The site on this ArsR family regulatory protein from Maritimibacter posed a problem of mixed chemistry. A helix displayed leucine, valine, methionine and alanine among charged side chains, then ran into an acidic loop. A binder had to cover the nonpolar patch without leaving nearby charges and backbone groups short of partners.

Target sequence: MTAPDNRTLDLFEALGHPLRLRMVEMMAAVDDLACTTLEAELPIAKSTISYHVKILSQAGLIDVRRDGRWFNYRLRRDVLKDQLTDFAASLDQPRAASDARYSPAGAAGKRAG

Starting nanobody: QVQLQESGGGLVQAGGSLRLSCAASGNISKDALLGWYRQAPGKEREFVASINGDRSTDYADSVKGRFTISRDNAKNTVYLQMNSLKPEDTAVYYCAVGFGLYGRRERRYPYWGQGTQVTVSS

Co-folded model of the target and the binder:
Amino acid sequence: MTAPDNRTLDLFEALGHPLRLRMVEMMAAVDDLACTTLEAELPIAKSTISYHVKILSQAGLIDVRRDGRWFNYRLRRDVLKDQLTDFAASLDQPRAASDARYSPAGAAGKRAG
Amino acid sequence: QVQLQESGGGLVQAGGSLRLSCAASGNISKDALLGWYRQAPGKEREFVASINGDRSTDYADSVKGRFTISRDNAKNTVYLQMNSLKPEDTAVYYCAVGFGLYGRRERRYPYWGQGTQVTVSS
Repeated sequence: MTAPDNRTLDLFEALGHPLRLRMVEMMAAVDDLACTTLEAELPIAKSTISYHVKILSQAGLIDVRRDGRWFNYRLRRDVLKDQLTDFAASLDQPRAASDARYSPAGAAGKRAG
Repeated sequence: QVQLQESGGGLVQAGGSLRLSCAASGNISKDALLGWYRQAPGKEREFVASINGDRSTDYADSVKGRFTISRDNAKNTVYLQMNSLKPEDTAVYYCAVGFGLYGRRERRYPYWGQGTQVTVSS
């Protein structure tokens, strides 16, 4: 069994928080999300929003654009999609009829012949 | 700011048709998952239909073959064509914008409209 790489771990750590997952969901449906939208929709302090945005940014999942005093967030949708697709694909087995390296537990292949 | 506005609801006789529209504000992703839900009096809100960025669709069994969802990304608008309407289709219809390729759970849709009433008389 192959351990996931650091990118995969960073991804799941970044998304493994209810607020960060919700923020990503809000960003995923739009091209750009104003920081004021997060502040209006989430019942948490601005400093807490900033903390979680920083974690998402450090994980490489979002772009942060400054427009004067305001921030706009953009989900790196292709990055996130590619990482999740790669992880899911790493779990696939080749389409092969059988693998002789494995046998059922308790098989009497030698004995039953 | 994401705002959704439904229109096209109203009163219609059984067997009739309606087309619902939902205009979304500016920045909806071309890859967004767009959906319609409905809520009849005294019932929980239920999934009706969805269409993703690849234009793949999903329909609740109760509306398959009668309802068609479509999208116009240039207008940031999602449509629900409702044919062969039945009294049990009477409900407030909500448009929703979310993410992903498919999914019927309301959590997948961060943004919701205010709803438009559809009433089907027998």

All structures and binding outcomes here were in silico predictions, not measurements. Numbering is sequential along each chain, with no antibody scheme, and residues belong to the binder unless marked as the target's.

At the start, CDR1 made two backbone-to-backbone hydrogen bonds, N27 with target D31 and S29 with target A29. CDR3 met the helix through F99, R107, P110 and Y111. Each mutant was made from the incumbent, the best design so far, and compared with it.

The first mutant, G98I, put a branched side chain on a CDR3 glycine that only grazed target A29. For this variant, the predicted strength of binding shrank sharply. No reliable complex emerged, so I could only infer that the loop needed glycine's small size or backbone freedom.

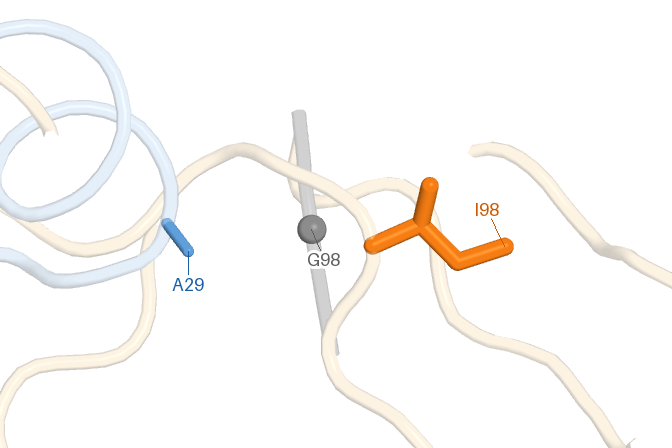
G98I overlaid on the earlier pose near target A29, with the old side chain gray, the new one orange and target residues blue. Throughout, dashed lines are the polar contacts of just the one model drawn; the text follows the consensus of the predictions, so the two can differ.

S29G+F99Y removed the CDR1 serine that lay against target V30 and hydrogen-bonded to target R77, and added a hydroxyl to the ring resting on target E25 and A28. The variant showed greatly reduced predicted binding and could not be placed with confidence. A looser CDR1 or a poorly accommodated hydroxyl could each have been responsible.

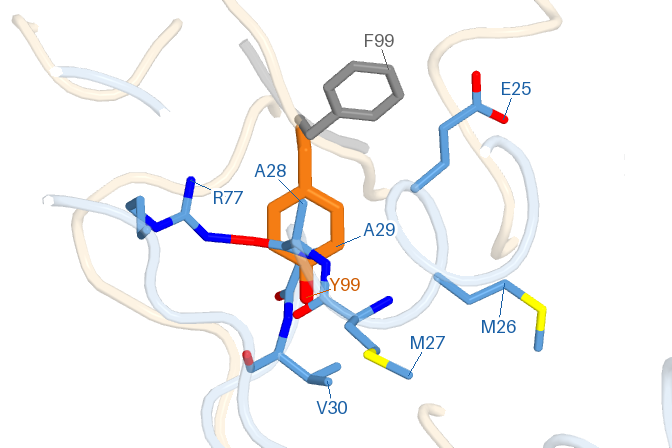
F99Y overlaid on the earlier pose, with target E25 through V30 and R77.

In D31E+Y111L, the binder's D31 had only brushed target R77, whereas Y111 had covered target M26, A29 and V30 and hydrogen-bonded to that methionine's backbone. So mutated, the binder was predicted to bind far less readily, with no dependable pose. Leucine offers neither a broad ring nor a hydroxyl, which made it my main suspect, though it was never tested alone.

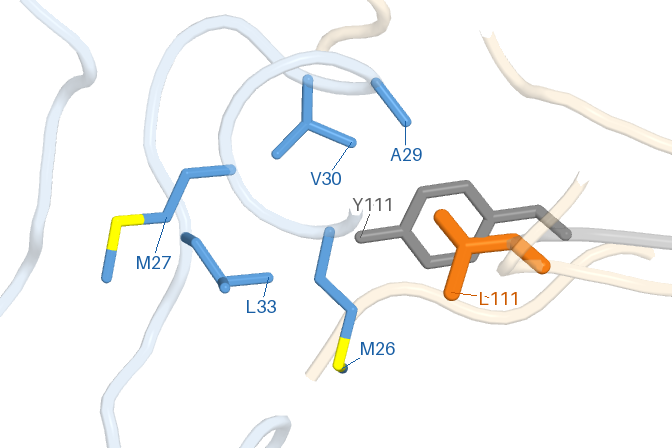
Y111L beside target M26, M27, A29, V30 and L33.

S29G+R107K again removed the serine bonded to target R77, while lysine replaced the arginine salt-bridged to target E25. Modelled binding strength fell steeply, and no convincing arrangement was found. Since lysine kept the charge, suspicion fell on S29G, now common to two heavy losses, although both had involved a second mutation.

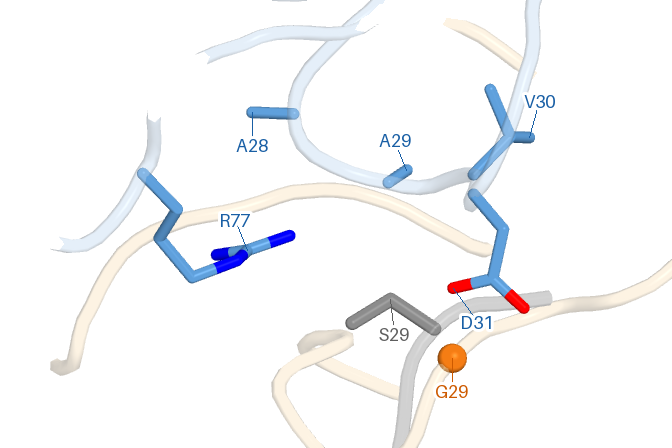
S29G overlaid on the earlier pose, with target A28 through D31 and R77.

G26T+P110I changed a CDR1 glycine with no lasting contact and a CDR3 proline that sat on target M26. This variant showed improved predicted binding and became the incumbent. T26 now rested on target V30, and I110 spanned target R22, E25 and M26. Nearby, S29 settled against target A29, and L101 took over from F99 in packing against target E25. Both new side chains plausibly buried more nonpolar surface, including the aliphatic stems of charged residues.

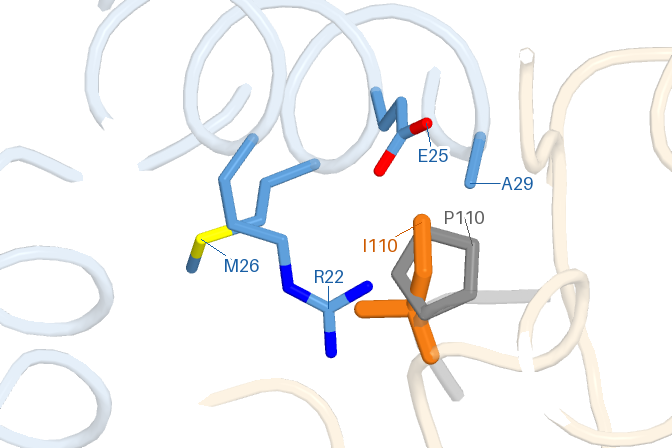
P110I facing target R22, E25, M26 and A29.

On that background, S29T+F99N altered the serine held by target A29, V30 and R77 and the phenylalanine now lying over target A28 and A29. The binder was expected to bind less readily. T29 kept the backbone bond but touched target R77 without hydrogen-bonding to it. N99 traded the alanine packing for a bond to the backbone of target E25, against which L101 no longer packed. One new polar contact apparently could not repay those losses.

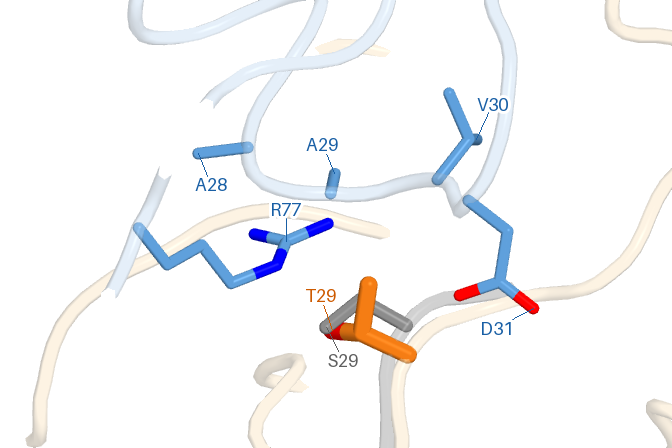
S29T beside target A28 through D31 and R77.

G98Y+I110Q enlarged the glycine near target A29 and put an amide where isoleucine had spanned target R22, E25 and M26. The computed strength of binding shrank. Y98 found no stable partner, Q110 kept only target E25 and M26, and CDR1 lost the packing of S29 on target V30 and A32 on target A29. R104 gained a salt bridge to target E25, but R108 approached the like-charged target R22. The binder seemed to have shifted into a poorer fit.

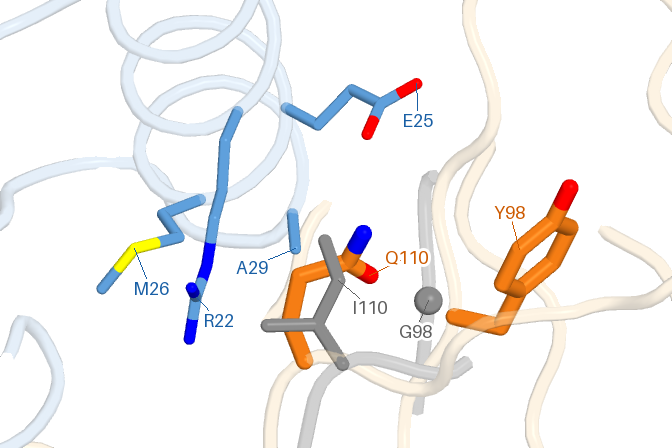
G98Y+I110Q with target R22, E25, M26 and A29.

S29V+D31W made two CDR1 positions hydrophobic, one previously hydrogen-bonded to target R77 and the other just reaching it. The variant showed much weaker predicted binding, and its placement was uncertain. Valine could not replace serine's hydroxyl, and tryptophan added bulk while removing a negative charge near that arginine; either might have unsettled the loop.

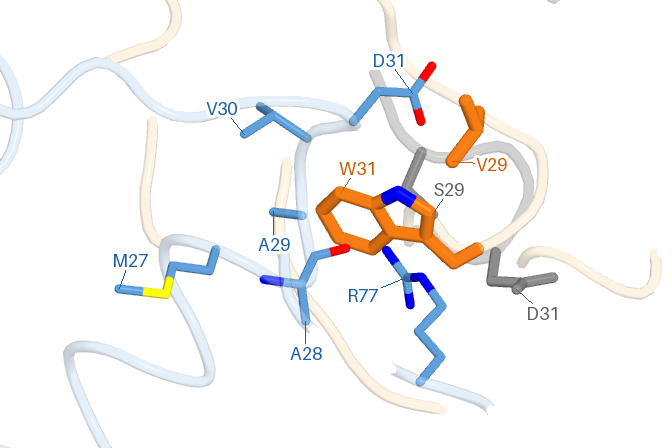
S29V+D31W overlaid on the earlier pose, with target M27 through D31 and R77.

Y102G+I110P removed a CDR3 ring from target L21 and restored proline where isoleucine had touched target R22, E25 and M26. The binder was predicted to bind about as before, and the incumbent stayed. G102 made no persistent contact, P110 reached only target M26, and packing was lost between F99 and target A29 and between L101 and target E25. These contacts appeared fairly dispensable.

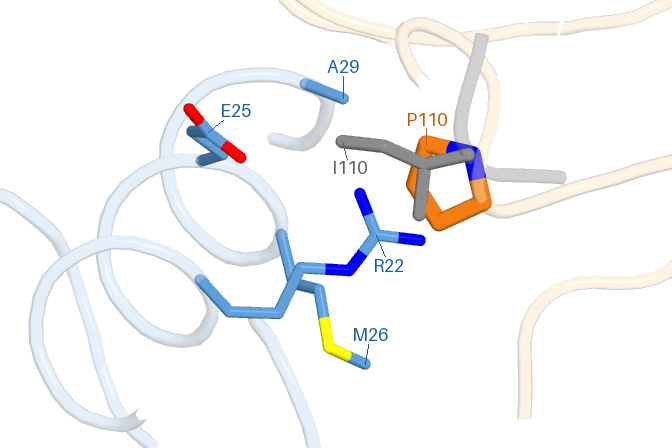
I110P facing target R22, E25, M26 and A29.

I28L+S29V exchanged a CDR1 isoleucine that skimmed target A29, V30 and D31 for its isomer, and put valine in place of the serine bonded to target R77. The predicted strength of binding dropped heavily, leaving no trustworthy complex to inspect. Both S29V mutants had now fared badly with different companions, which pointed toward a branched, nonpolar side chain being a poor match for position 29.

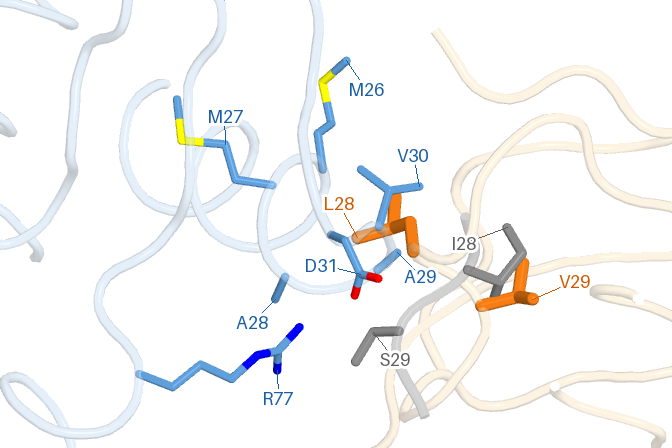
I28L+S29V overlaid on the earlier pose, with target M26 through D31 and R77.

T26G+Y102G took the threonine off target V30 and the tyrosine off target L21. The variant showed reduced predicted binding. Neither glycine held a contact, and F99 and L101 lost the same packing as in Y102G+I110P. With Y102G common to both, the comparison suggested that T26 mattered more than I110.

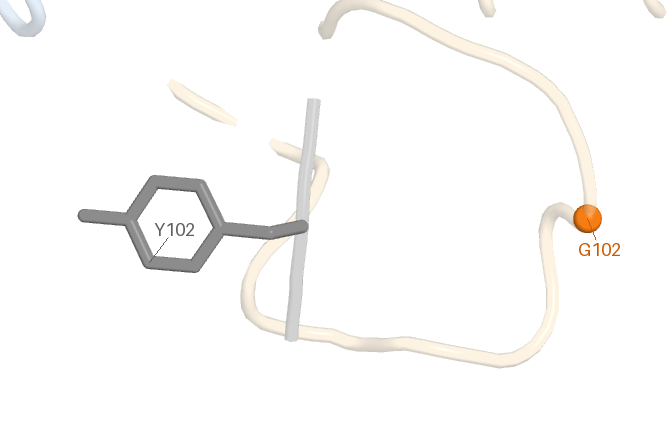
Y102G with the old binder overlaid on the new pose and no target residue near enough to draw.

S29W placed tryptophan where serine had sat among target A29, V30 and R77. The binder was computed to bind much less readily, with no credible pose. As a lone mutation it implicated position 29 directly: an indole probably could not fit where the two backbones approached closely enough to hydrogen-bond.

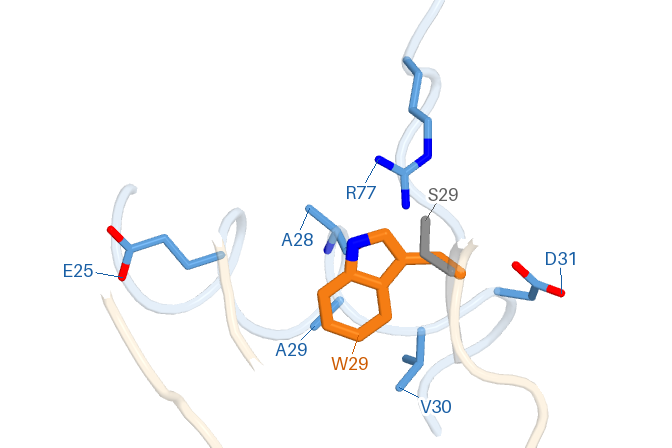
S29W overlaid on the earlier pose, with target E25, A28 through D31 and R77.

I28M+L101F changed the isoleucine at the fringe of target A29, V30 and D31, and the CDR3 leucine that both leaned on target E25 and made a backbone hydrogen bond to it. The predicted strength of binding persisted, so neither mutation was kept. M28 remained as marginal as its predecessor. F101 spread across target L21, V24 and E25, but the backbone bond was gone, which may have offset the wider coverage.

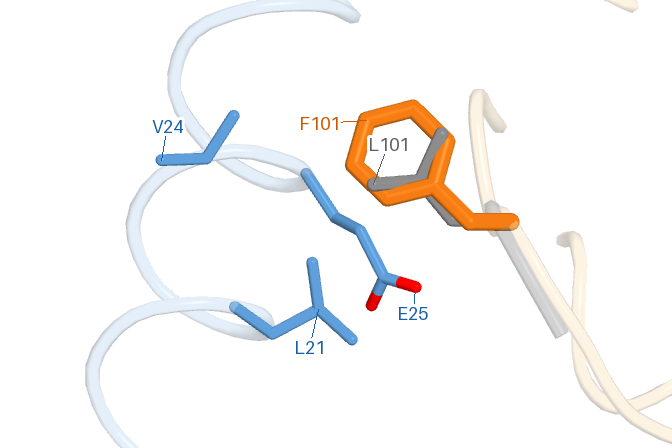
L101F facing target L21, V24 and E25.

S29N+L101F paired the same replacement of the leucine on target E25 with an amide in place of the serine bonded to target R77. This variant showed improved modelled binding and took over as the incumbent. N29 retained the backbone bond to target A29, lay against target V30 and R77, and hydrogen-bonded to target D31. F101 again covered target L21, V24 and E25, this time keeping the backbone bond. Because L101F had brought no gain alongside I28M, I suspected that asparagine's reach to the acidic loop made the difference, though the two mutations may have needed each other.

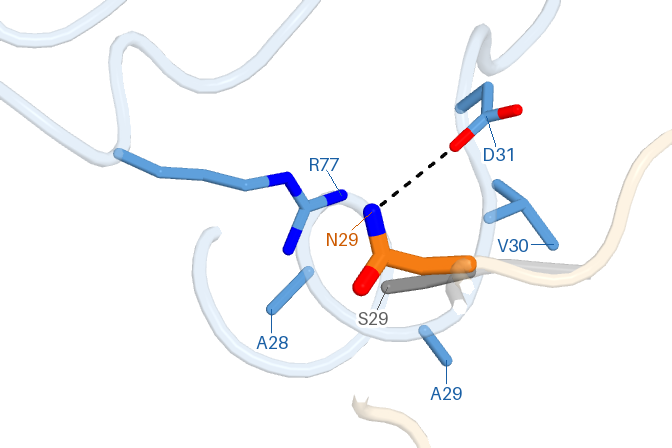
S29N beside target A28 through D31 and R77.

G100Q gave a side chain to a CDR3 glycine that had scarcely met target E25. The binder was now expected to bind less readily. Q100 found no lasting partner, F101 lost its backbone bond to target E25, and both F101 and Y102 came off target L21. Glycine probably allowed the turn that presented those two rings to the helix.

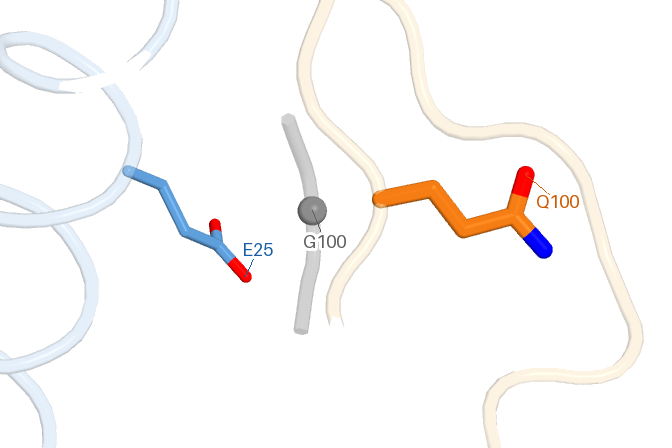
G100Q near target E25.

N27R replaced the CDR1 asparagine that lay against target D31 and shared a backbone hydrogen bond with it. The predicted strength of binding grew, and this mutant became the incumbent. R27 made the same two contacts, so they did not explain the gain. Longer-range attraction to target D31 and D32 was plausible, but no salt bridge appeared.

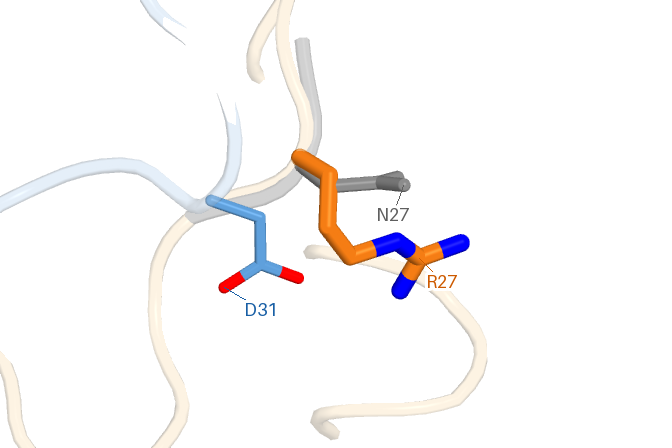
N27R beside target D31.

G98N put a small amide on the glycine that grazed target A29. The variant showed sharply reduced computed binding. N98 held no contact of its own, while Y102 left target L21 and I110 left target R22. Branched, aromatic and polar replacements had all accompanied losses, which fitted a need for glycine in shaping CDR3.

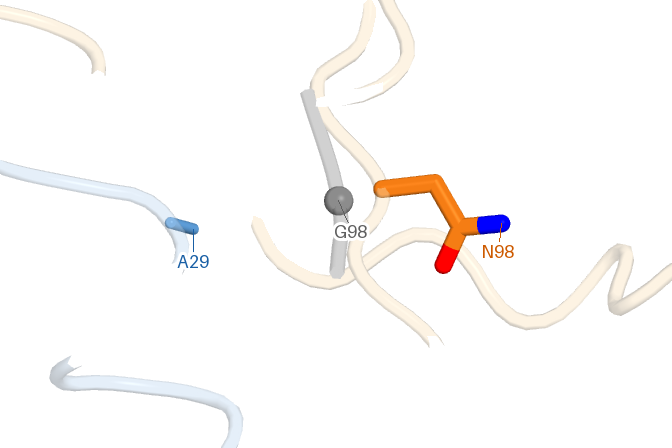
G98N near target A29.

A32L lengthened a CDR1 side chain that rested on target A29. The binder was predicted to bind far less readily and could not be reliably positioned. The two alanines had presumably met at close range, leaving no room for leucine's three extra carbons.

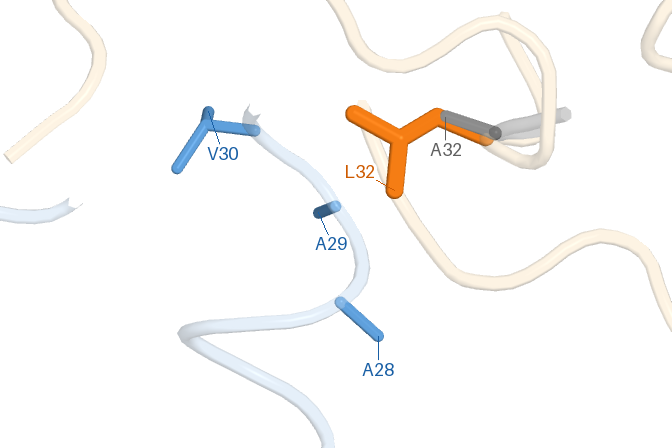
A32L overlaid on the earlier pose, with target A28, A29 and V30.

R107A+Y111W trimmed an arginine that by now only brushed target R22, and enlarged the ring that covered target M26 and A29 and bonded to the methionine's backbone. The modelled strength of binding held about steady, and the incumbent remained. A107 had no regular partner. W111 gave up the backbone bond and target A29, but lay against target M26, V30, L33 and T37 and hydrogen-bonded to target E41. It looked like an even exchange, although offsetting effects of the two mutations could not be excluded.

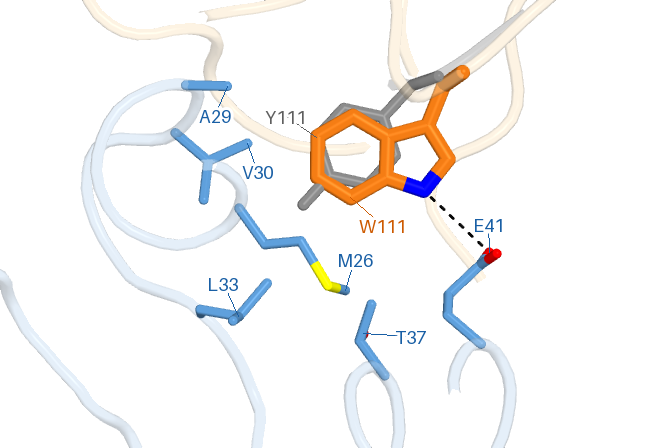
Y111W with target M26, A29, V30, L33, T37 and E41.

The best design overall was therefore G26T+N27R+S29N+L101F+P110I. It was predicted to bind far better than the starting nanobody, with moderate confidence in the modelled interface.

Final nanobody: QVQLQESGGGLVQAGGSLRLSCAASTRINKDALLGWYRQAPGKEREFVASINGDRSTDYADSVKGRFTISRDNAKNTVYLQMNSLKPEDTAVYYCAVGFGFYGRRERRYIYWGQGTQVTVSS

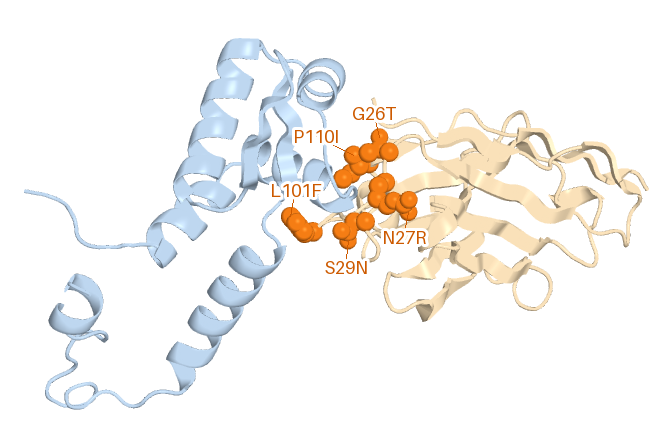
The whole final complex, with the target pale blue, the binder pale orange and the side chains that differ from the start as orange spheres.

The predictions favored a CDR1 fastened by backbone hydrogen bonds from positions 27 and 29 to target D31 and A29. Around those bonds they preferred threonine at 26, which joined framework V2 on target V30, arginine at 27 beside the acidic loop, and a small alanine at 32. Position 29 did best with a compact polar side chain, asparagine or serine; every mutant carrying glycine, threonine, valine or tryptophan there lost ground, although only tryptophan was tested alone.

Along the helix, the predictions favored nonpolar cover from CDR3: phenylalanine at 99 over target A28 and A29, phenylalanine at 101 over target L21, V24 and E25 when paired with N29, and a hydrogen-bonding aromatic at 111 over target M26. Y102 and I110 added packing but seemed more negotiable. The changes to avoid were extra bulk at 32, probably the loss of the rings at 99 and 111, and replacement of the glycines at 98 and 100, which hardly touched the target yet appeared to let their neighbors reach it.